Side-chain edits to a minibinder against LutR

An arginine at the end of a helix marks one edge of the binding site on the HTH-type transcriptional regulator LutR from Gammaproteobacteria. From it, a stretch of aliphatic and aromatic side chains leads to a glutamate and a histidine. A 64-residue minibinder lays two helices across this surface. All structures and binding outcomes described here are computational predictions, and none comes from an experiment.

Target sequence: MSNIDSLTSTLQVQRVGKGDSLATTVAKQLETEISSGRIKVGDKLPTESALCGLFGVSRTVIREAITQLKSLGLVETRRGVGTTVMRSMSSESVFAYNVDPTAIKDILHILEIRMSVESAACALAAQRRSEADLVRMEQLFTEFDAALLRGELARKEDYEFHLAICQATHNPFIKQFYEQFNKNVIPRANLVNSDIDHVASDEYLKRVREEHKAILNSIQAKDAEAARDAMHQHLNRAYRRYERYNESNSFD

Starting binder: NMLEEILKVLLPIFKKFIEELERQLAADPGDSDVRDDLRALQDVYKNLKKIYERIKKENEEAKQ

Predicted complex (target, then binder):
Amino acid sequence: MSNIDSLTSTLQVQRVGKGDSLATTVAKQLETEISSGRIKVGDKLPTESALCGLFGVSRTVIREAITQLKSLGLVETRRGVGTTVMRSMSSESVFAYNVDPTAIKDILHILEIRMSVESAACALAAQRRSEADLVRMEQLFTEFDAALLRGELARKEDYEFHLAICQATHNPFIKQFYEQFNKNVIPRANLVNSDIDHVASDEYLKRVREEHKAILNSIQAKDAEAARDAMHQHLNRAYRRYERYNESNSFD
Amino acid sequence: NMLEEILKVLLPIFKKFIEELERQLAADPGDSDVRDDLRALQDVYKNLKKIYERIKKENEEAKQ
Repeated sequence: MSNIDSLTSTLQVQRVGKGDSLATTVAKQLETEISSGRIKVGDKLPTESALCGLFGVSRTVIREAITQLKSLGLVETRRGVGTTVMRSMSSESVFAYNVDPTAIKDILHILEIRMSVESAACALAAQRRSEADLVRMEQLFTEFDAALLRGELARKEDYEFHLAICQATHNPFIKQFYEQFNKNVIPRANLVNSDIDHVASDEYLKRVREEHKAILNSIQAKDAEAARDAMHQHLNRAYRRYERYNESNSFD
Repeated sequence: NMLEEILKVLLPIFKKFIEELERQLAADPGDSDVRDDLRALQDVYKNLKKIYERIKKENEEAKQ
């Protein structure tokens, strides 16, 4: 990963992450072998050299794939021992199985989790973002505006903006967590369509736009603490809105 | 409770990430990228653990 950075400073190419990387493809295949039980809990994975031969990829690709499996809690690596399967089910599988956030209390807890992860992500992104990362965030912010102008709720644009921030951390654990967590759990766009938001949705969405702009400005300025605070305030306002609805609804 | 069960699975996963980054940093103490990653994940873990303990306590009190 880090040995490629000098080339990226001079090239204007598409980021490989627009689709699955080779490392992600290898990781998904190994995850399937683990979840199917063909590689059992307690088994060792083939060596890195054997995996290179099996998949026809470089050692760097295999190391990234193993890092992805470690981030999902599926394997653990010890020097001199190898890589051992620790569990048959990833965090993504747990979320997919358990996710149906129809209760407002669950949404409140989800927002607390998001505040913790995404505030840290914003701070790190402010320190690490490339100019290309910033251009992408600006484009996604503009797409959010365009969707609002078309009378849309901008659910996809909101998701993509938050994902672009997680990508700009250049921390694969944060990016992978956000993708898996939000794919199956995040109800924000659904609740913007709900009865509790229908009357104020133009004002609410304008506030979201202003909050996204504050986040973007902090990252552009490379101000880690301002970025952390802006993201926290953004998600906390969503939390307070659902909290108020939950309290009202208790007295019907 | 769904969120208690999610956090019960999630916290050990973050702890293993942190332990791996600690090993990487010990092998290469000058790697500032690993150090920054470690600090970010430690902050997230600390906060998620606080949330988990609160939810767990709330759920146990509700059973009383």

Each round edits the incumbent, the best design so far, which at first is the starting binder. Edited positions always belong to the binder.

Round 1. D37Y replaces a helix 2 aspartate that forms a salt bridge with target R128 and both hydrogen-bonds to and rests against target N171. The prediction for D37Y is that binding is down. The variant has no reliable placement on the target, so its contacts are unknown. Tyrosine removes the negative charge and puts a large ring in a polar spot, and either change could be responsible.

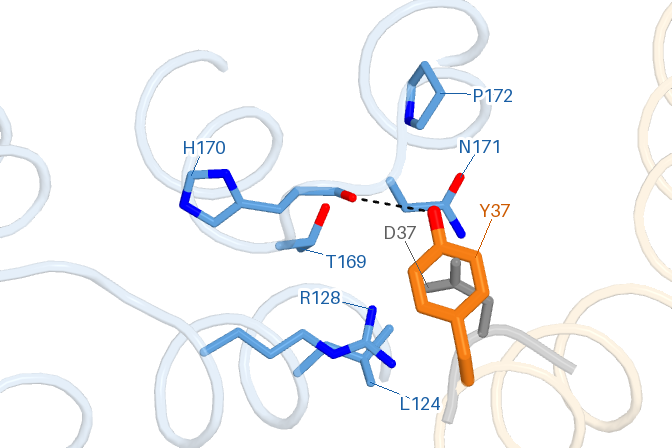
D37Y near target R128 and N171, with the old side chain in gray, the new one in orange and target residues in blue. Each close-up shows one of several predicted models, with close polar atoms joined by dashes; the text counts only contacts that most of the models share.

Round 2. L3E changes a helix 1 leucine lying against target H109, and R54P changes a helix 2 arginine paired with target E112. When it comes to these edits, predicted binding gets worse. No dependable complex emerges. Proline cannot make the salt bridge and tends to break helices, while glutamate puts charge at a nonpolar contact, so both are plausible causes.

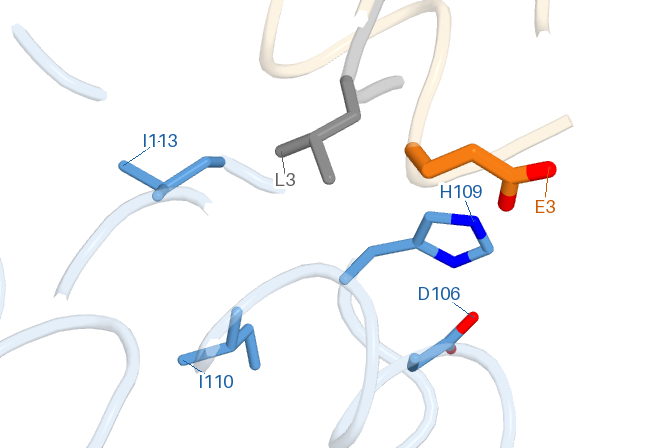
L3E beside target D106, H109, I110 and I113.

Round 3. D37E lengthens the acid that meets target R128 and N171, and I55W enlarges the helix 2 residue resting on target H109. Relative to the incumbent, the pair seems to disfavor complex formation in the model. The bound arrangement is uncertain. Glutamate keeps the charge, which suggests that reach matters at position 37, that tryptophan is too bulky at 55, or both.

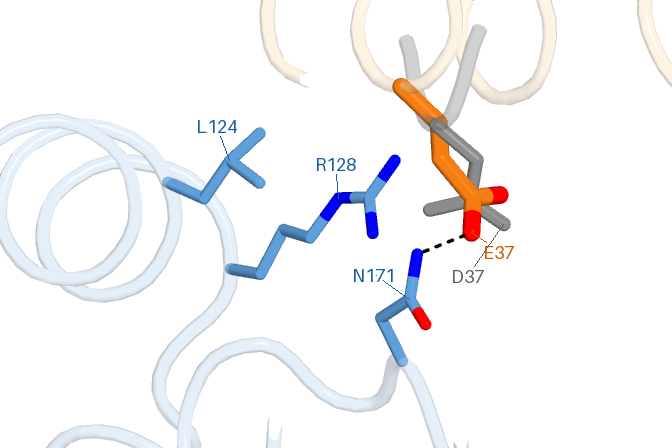
D37E with target L124, R128 and N171.

Round 4. D36Q alters a helix 2 aspartate that only grazes target L124 and R128. The D36Q variant is predicted to keep about the same affinity. The longer glutamine reaches L124 and hydrogen-bonds to R128, but these added contacts bring no evident benefit, and the edit is not carried forward.

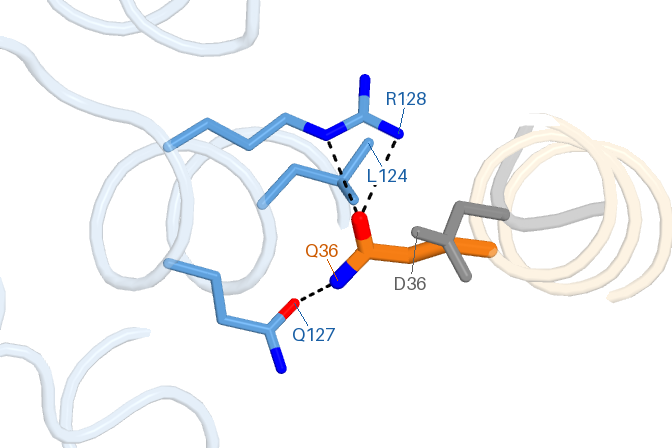
D36Q with target L124, Q127 and R128.

Round 5. N47T and I51Y both fall in helix 2, where N47 brushes target S116 and I51 lies against target E112. With these edits, the modelled hold on the target loosens. The new contacts cannot be assigned. Tyrosine may crowd the target helix, and threonine adds a branch close to the backbone, but their effects are not separated.

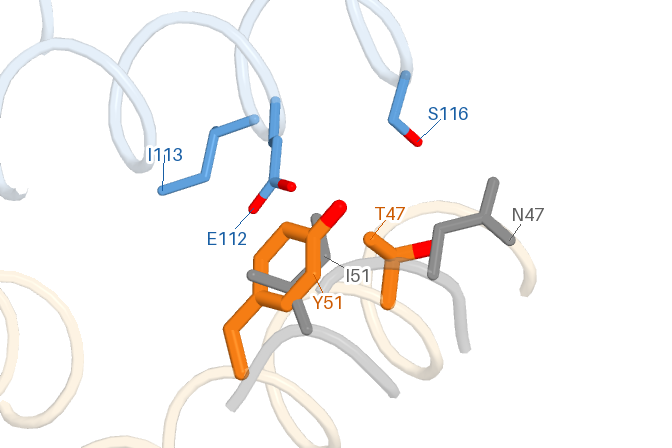
I51Y and N47T opposite target E112, I113 and S116.

Round 6. R54Y exchanges the arginine that forms a salt bridge with target E112 for a neutral aromatic residue. The computed call for R54Y is that binding is down. The model settles on no clear bound position. Because this edit stands alone, the loss belongs to position 54, probably through removal of the charge that complements E112.

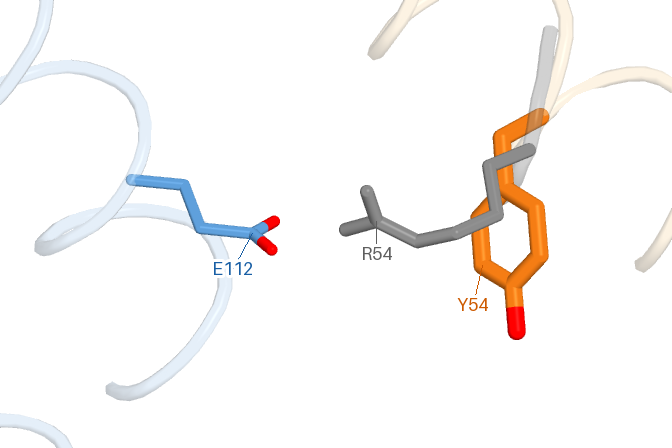
R54Y opposite target E112.

Round 7. N47Y puts a large ring in place of the asparagine that lightly touches target S116. For this edit, predicted binding gets worse. No trustworthy structure shows where the ring goes. The asparagine has little contact to lose, so a shortage of room near S116 is a reasonable inference.

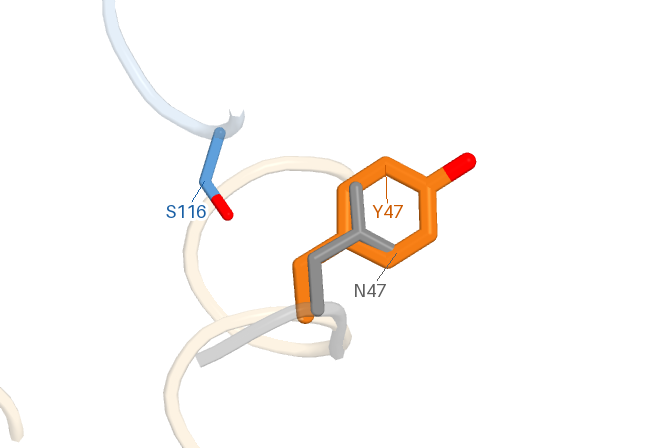
N47Y next to target S116.

Round 8. L21F changes a helix 1 leucine with no consistent target contact, and D37G removes the side chain that engages target R128 and N171. Relative to the incumbent, the edits are predicted to disfavor complex formation. The binder's placement is unresolved. Glycine forfeits the salt bridge and destabilizes helices, a likely cause given the other replacements of D37, although L21F may contribute.

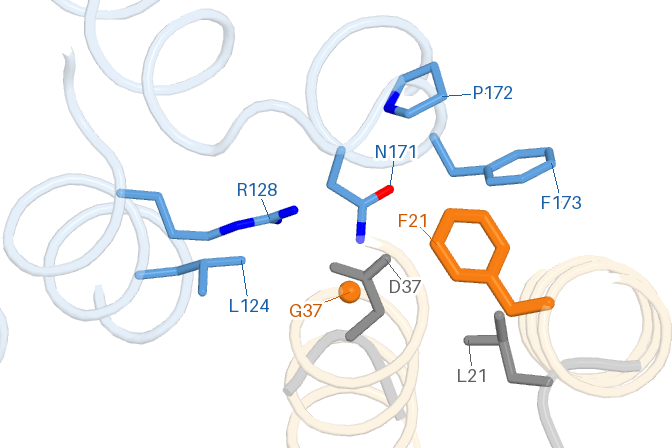
D37G and L21F near target R128, N171 and F173.

Round 9. V44A shortens a helix 2 valine that sits on target V117, and I55R puts a charge where isoleucine meets target H109. This variant loses affinity in the prediction. It yields no reliable interface to inspect. Alanine may leave a gap over V117, and arginine may be a poor substitute for compact nonpolar packing at H109.

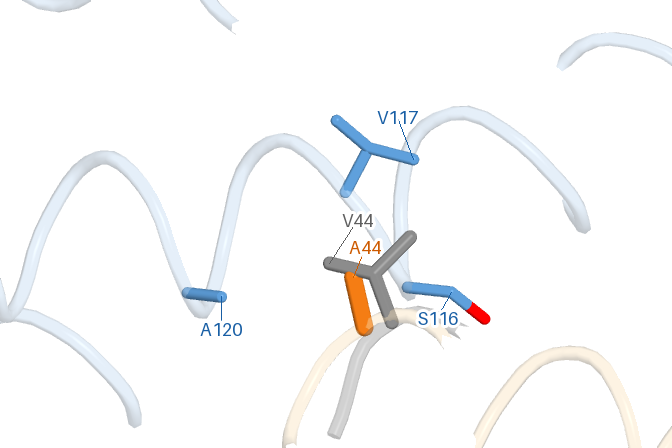
V44A facing target S116, V117 and A120.

Round 10. R23I alters a helix 1 residue without a steady partner on the target, and R54K alters the partner of target E112. With both edits, the computed hold on the target is essentially unchanged. I23 still makes no lasting contact, K54 preserves the salt bridge, and binder L3 picks up target I110. Set beside R54Y, this suggests that position 54 needs a positive charge more than arginine itself. Neither edit is kept.

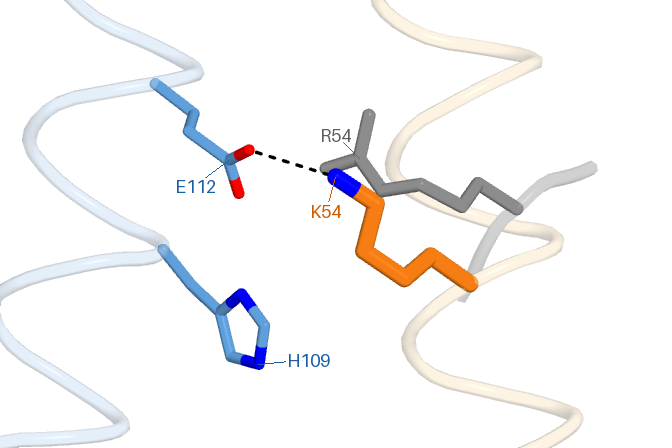
R54K with target H109 and E112.

Round 11. P12Q replaces a helix 1 proline that has no regular target contact, and V44Q makes the residue over target V117 polar. The prediction here is that binding is down, and the starting binder remains the incumbent. The variant's bound geometry is in doubt. Removing a proline usually helps a helix, so an amide on a nonpolar patch is the likelier cause, though it is not tested alone.

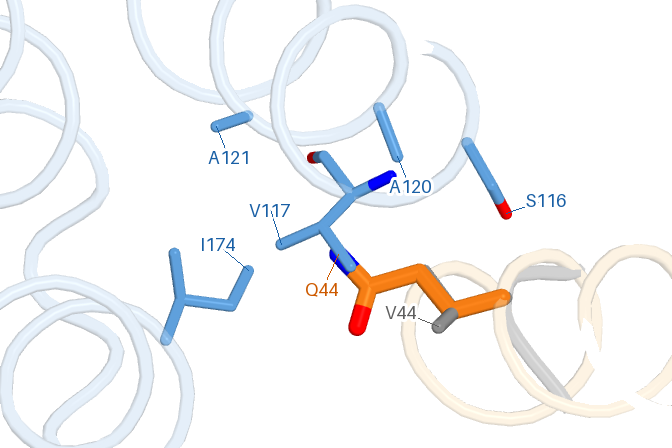
V44Q near target V117, A120 and I174, with the variant laid onto the earlier design's pose.

Round 12. L3I changes the branching of the residue against target H109, and V44I adds a carbon to the residue against target V117. When it comes to this pair, predicted binding gets far better, and both edits enter the incumbent. I3 contacts target D106 and I110 as well as H109, and I44 spans V117 and A120. Elsewhere, binder D43 gains a salt bridge with target R228, while binder M2 leaves target N98. Fuller nonpolar packing probably underlies the gain, but neither edit can take the credit alone.

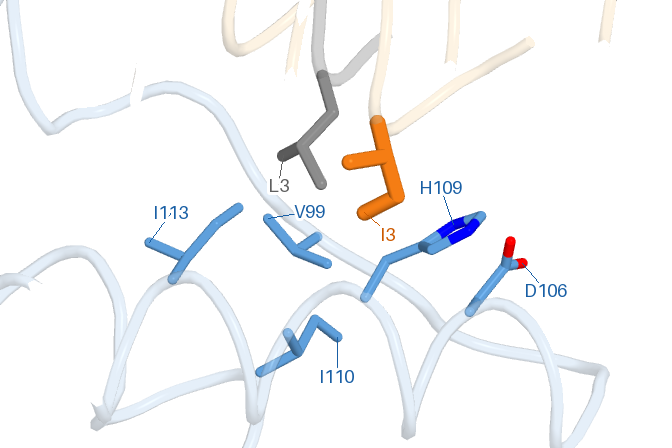
L3I among target V99, D106, H109, I110 and I113.

Round 13. I6F introduces an aromatic ring in helix 1, where the incumbent's isoleucine lies against target Y97. Relative to the incumbent, I6F is predicted to favor complex formation, and it is carried forward. F6 contacts target V94, F95, I113 and F181, and binder L41 adds target I174. The ring appears to reach a hydrophobic cluster that isoleucine fills less well.

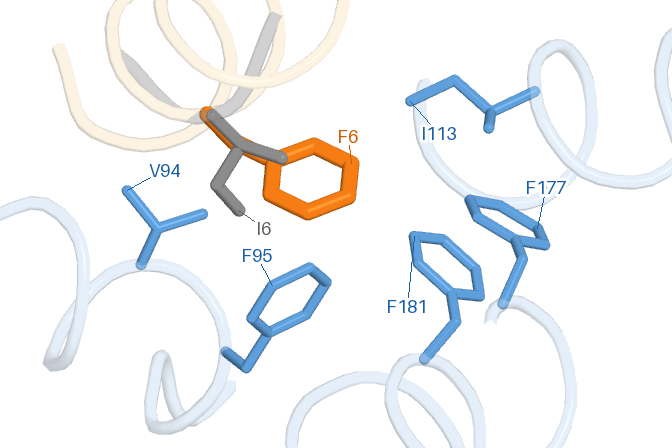
I6F among target V94, F95, I113, F177 and F181, with the old binder laid onto the new pose.

Round 14. F6N removes the ring from target V94, F95, I113 and F181, and D36A trims the aspartate that skims target L124 and R128. The variant is expected to lose affinity and is set aside. N6 makes only glancing contact with target Y97, while A36 stays as marginal as the aspartate. The lost packing at position 6 is therefore the more likely explanation.

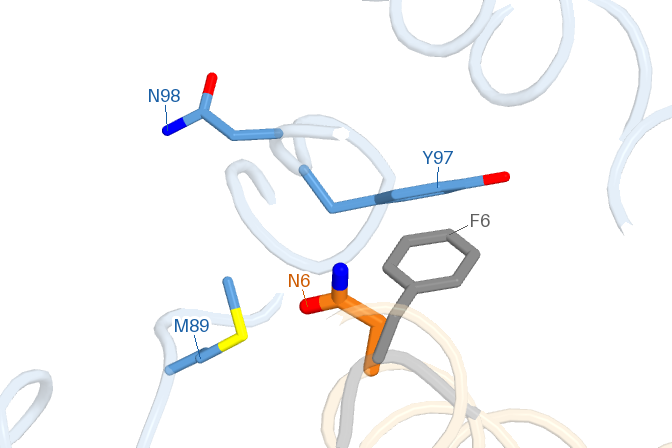
F6N near target M89, Y97 and N98, with the old binder laid onto the new pose.

Round 15. F6L puts an aliphatic residue in place of the same ring, and L41I reshapes a helix 2 leucine resting on target F173 and I174. With these edits, the predicted hold loosens, and the incumbent stands. L6 retains target F95 and F181 but loses V94 and I113. I41 only skims target N171, F173 and I174, and binder M2 loses target Y97. Packing thins at both edited sites, which suggests that shape matters as well as hydrophobicity.

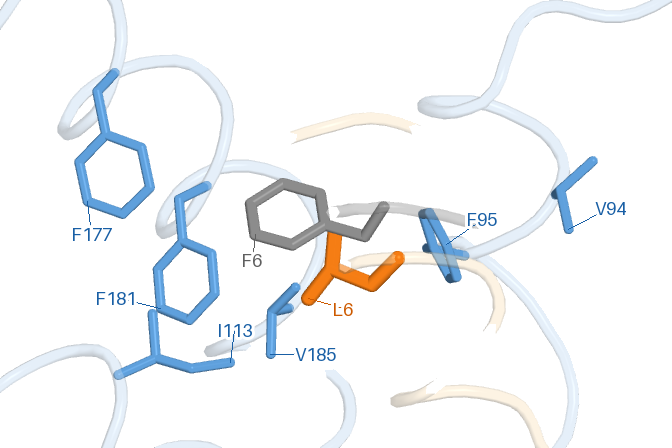
F6L with target V94, F95, I113 and F181.

Round 16. L10Q makes the helix 1 residue on target F177 polar, and F17V shrinks the one on target F173. The computed call for the pair is that binding is up, and both edits are kept. Q10 and V17 retain those same partners. Binder F6 gains target F177, Q180 and V185, while binder M2 loses target Y97 and binder I3 loses target H109. Contacts at the edited positions do not explain the gain; helix 1 may settle differently, and the share of each edit is unknown.

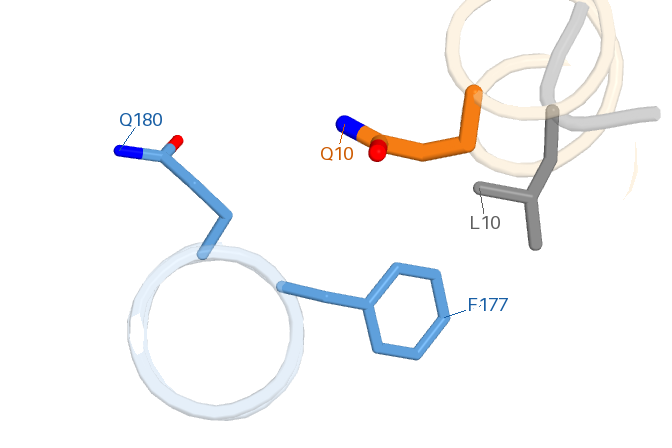
L10Q beside target F177 and Q180.

The best design overall carries L3I, I6F, L10Q, F17V and V44I, and its predicted binding is far better than that of the starting binder.

Final binder: NMIEEFLKVQLPIFKKVIEELERQLAADPGDSDVRDDLRALQDIYKNLKKIYERIKKENEEAKQ

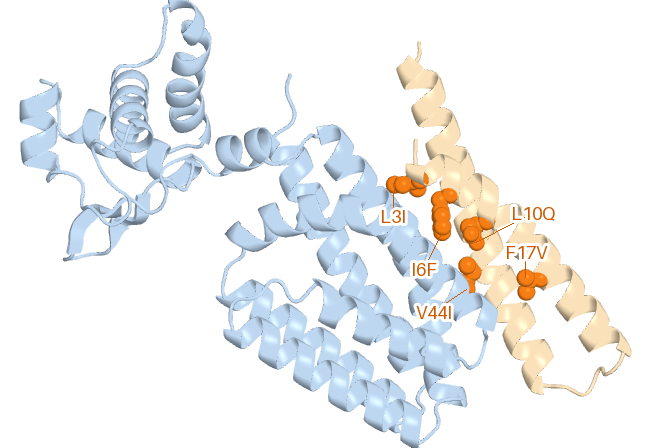
The final complex, with the target in pale blue, the binder in pale orange and side chains that differ from the start as orange spheres.

The predictions favor a closely fitted nonpolar center on the binder. The clearest preference is for phenylalanine at position 6, which ends up against target F177, Q180, F181 and V185. Paired edits support isoleucine at 3 against target D106 and I110, isoleucine at 44 over target V117 and A120, and leucine at 41 on target F173 and I174. Binder L7, I13, F14 and L48 add packing but are not varied. Larger or more hydrophobic is not always preferred, since glutamine at 10 and valine at 17 together outrank leucine and phenylalanine.

On either side of this center, the predictions favor complementary charges: aspartate at 37 for target R128 and N171, and arginine or lysine at 54 for target E112. They argue against removing those charges or placing tyrosine at 47. Less certainly, because the edits come in pairs, they also disfavor glutamate at 3 or 37, asparagine or leucine at 6, isoleucine at 41, alanine or glutamine at 44, and larger replacements for the isoleucines at 51 and 55.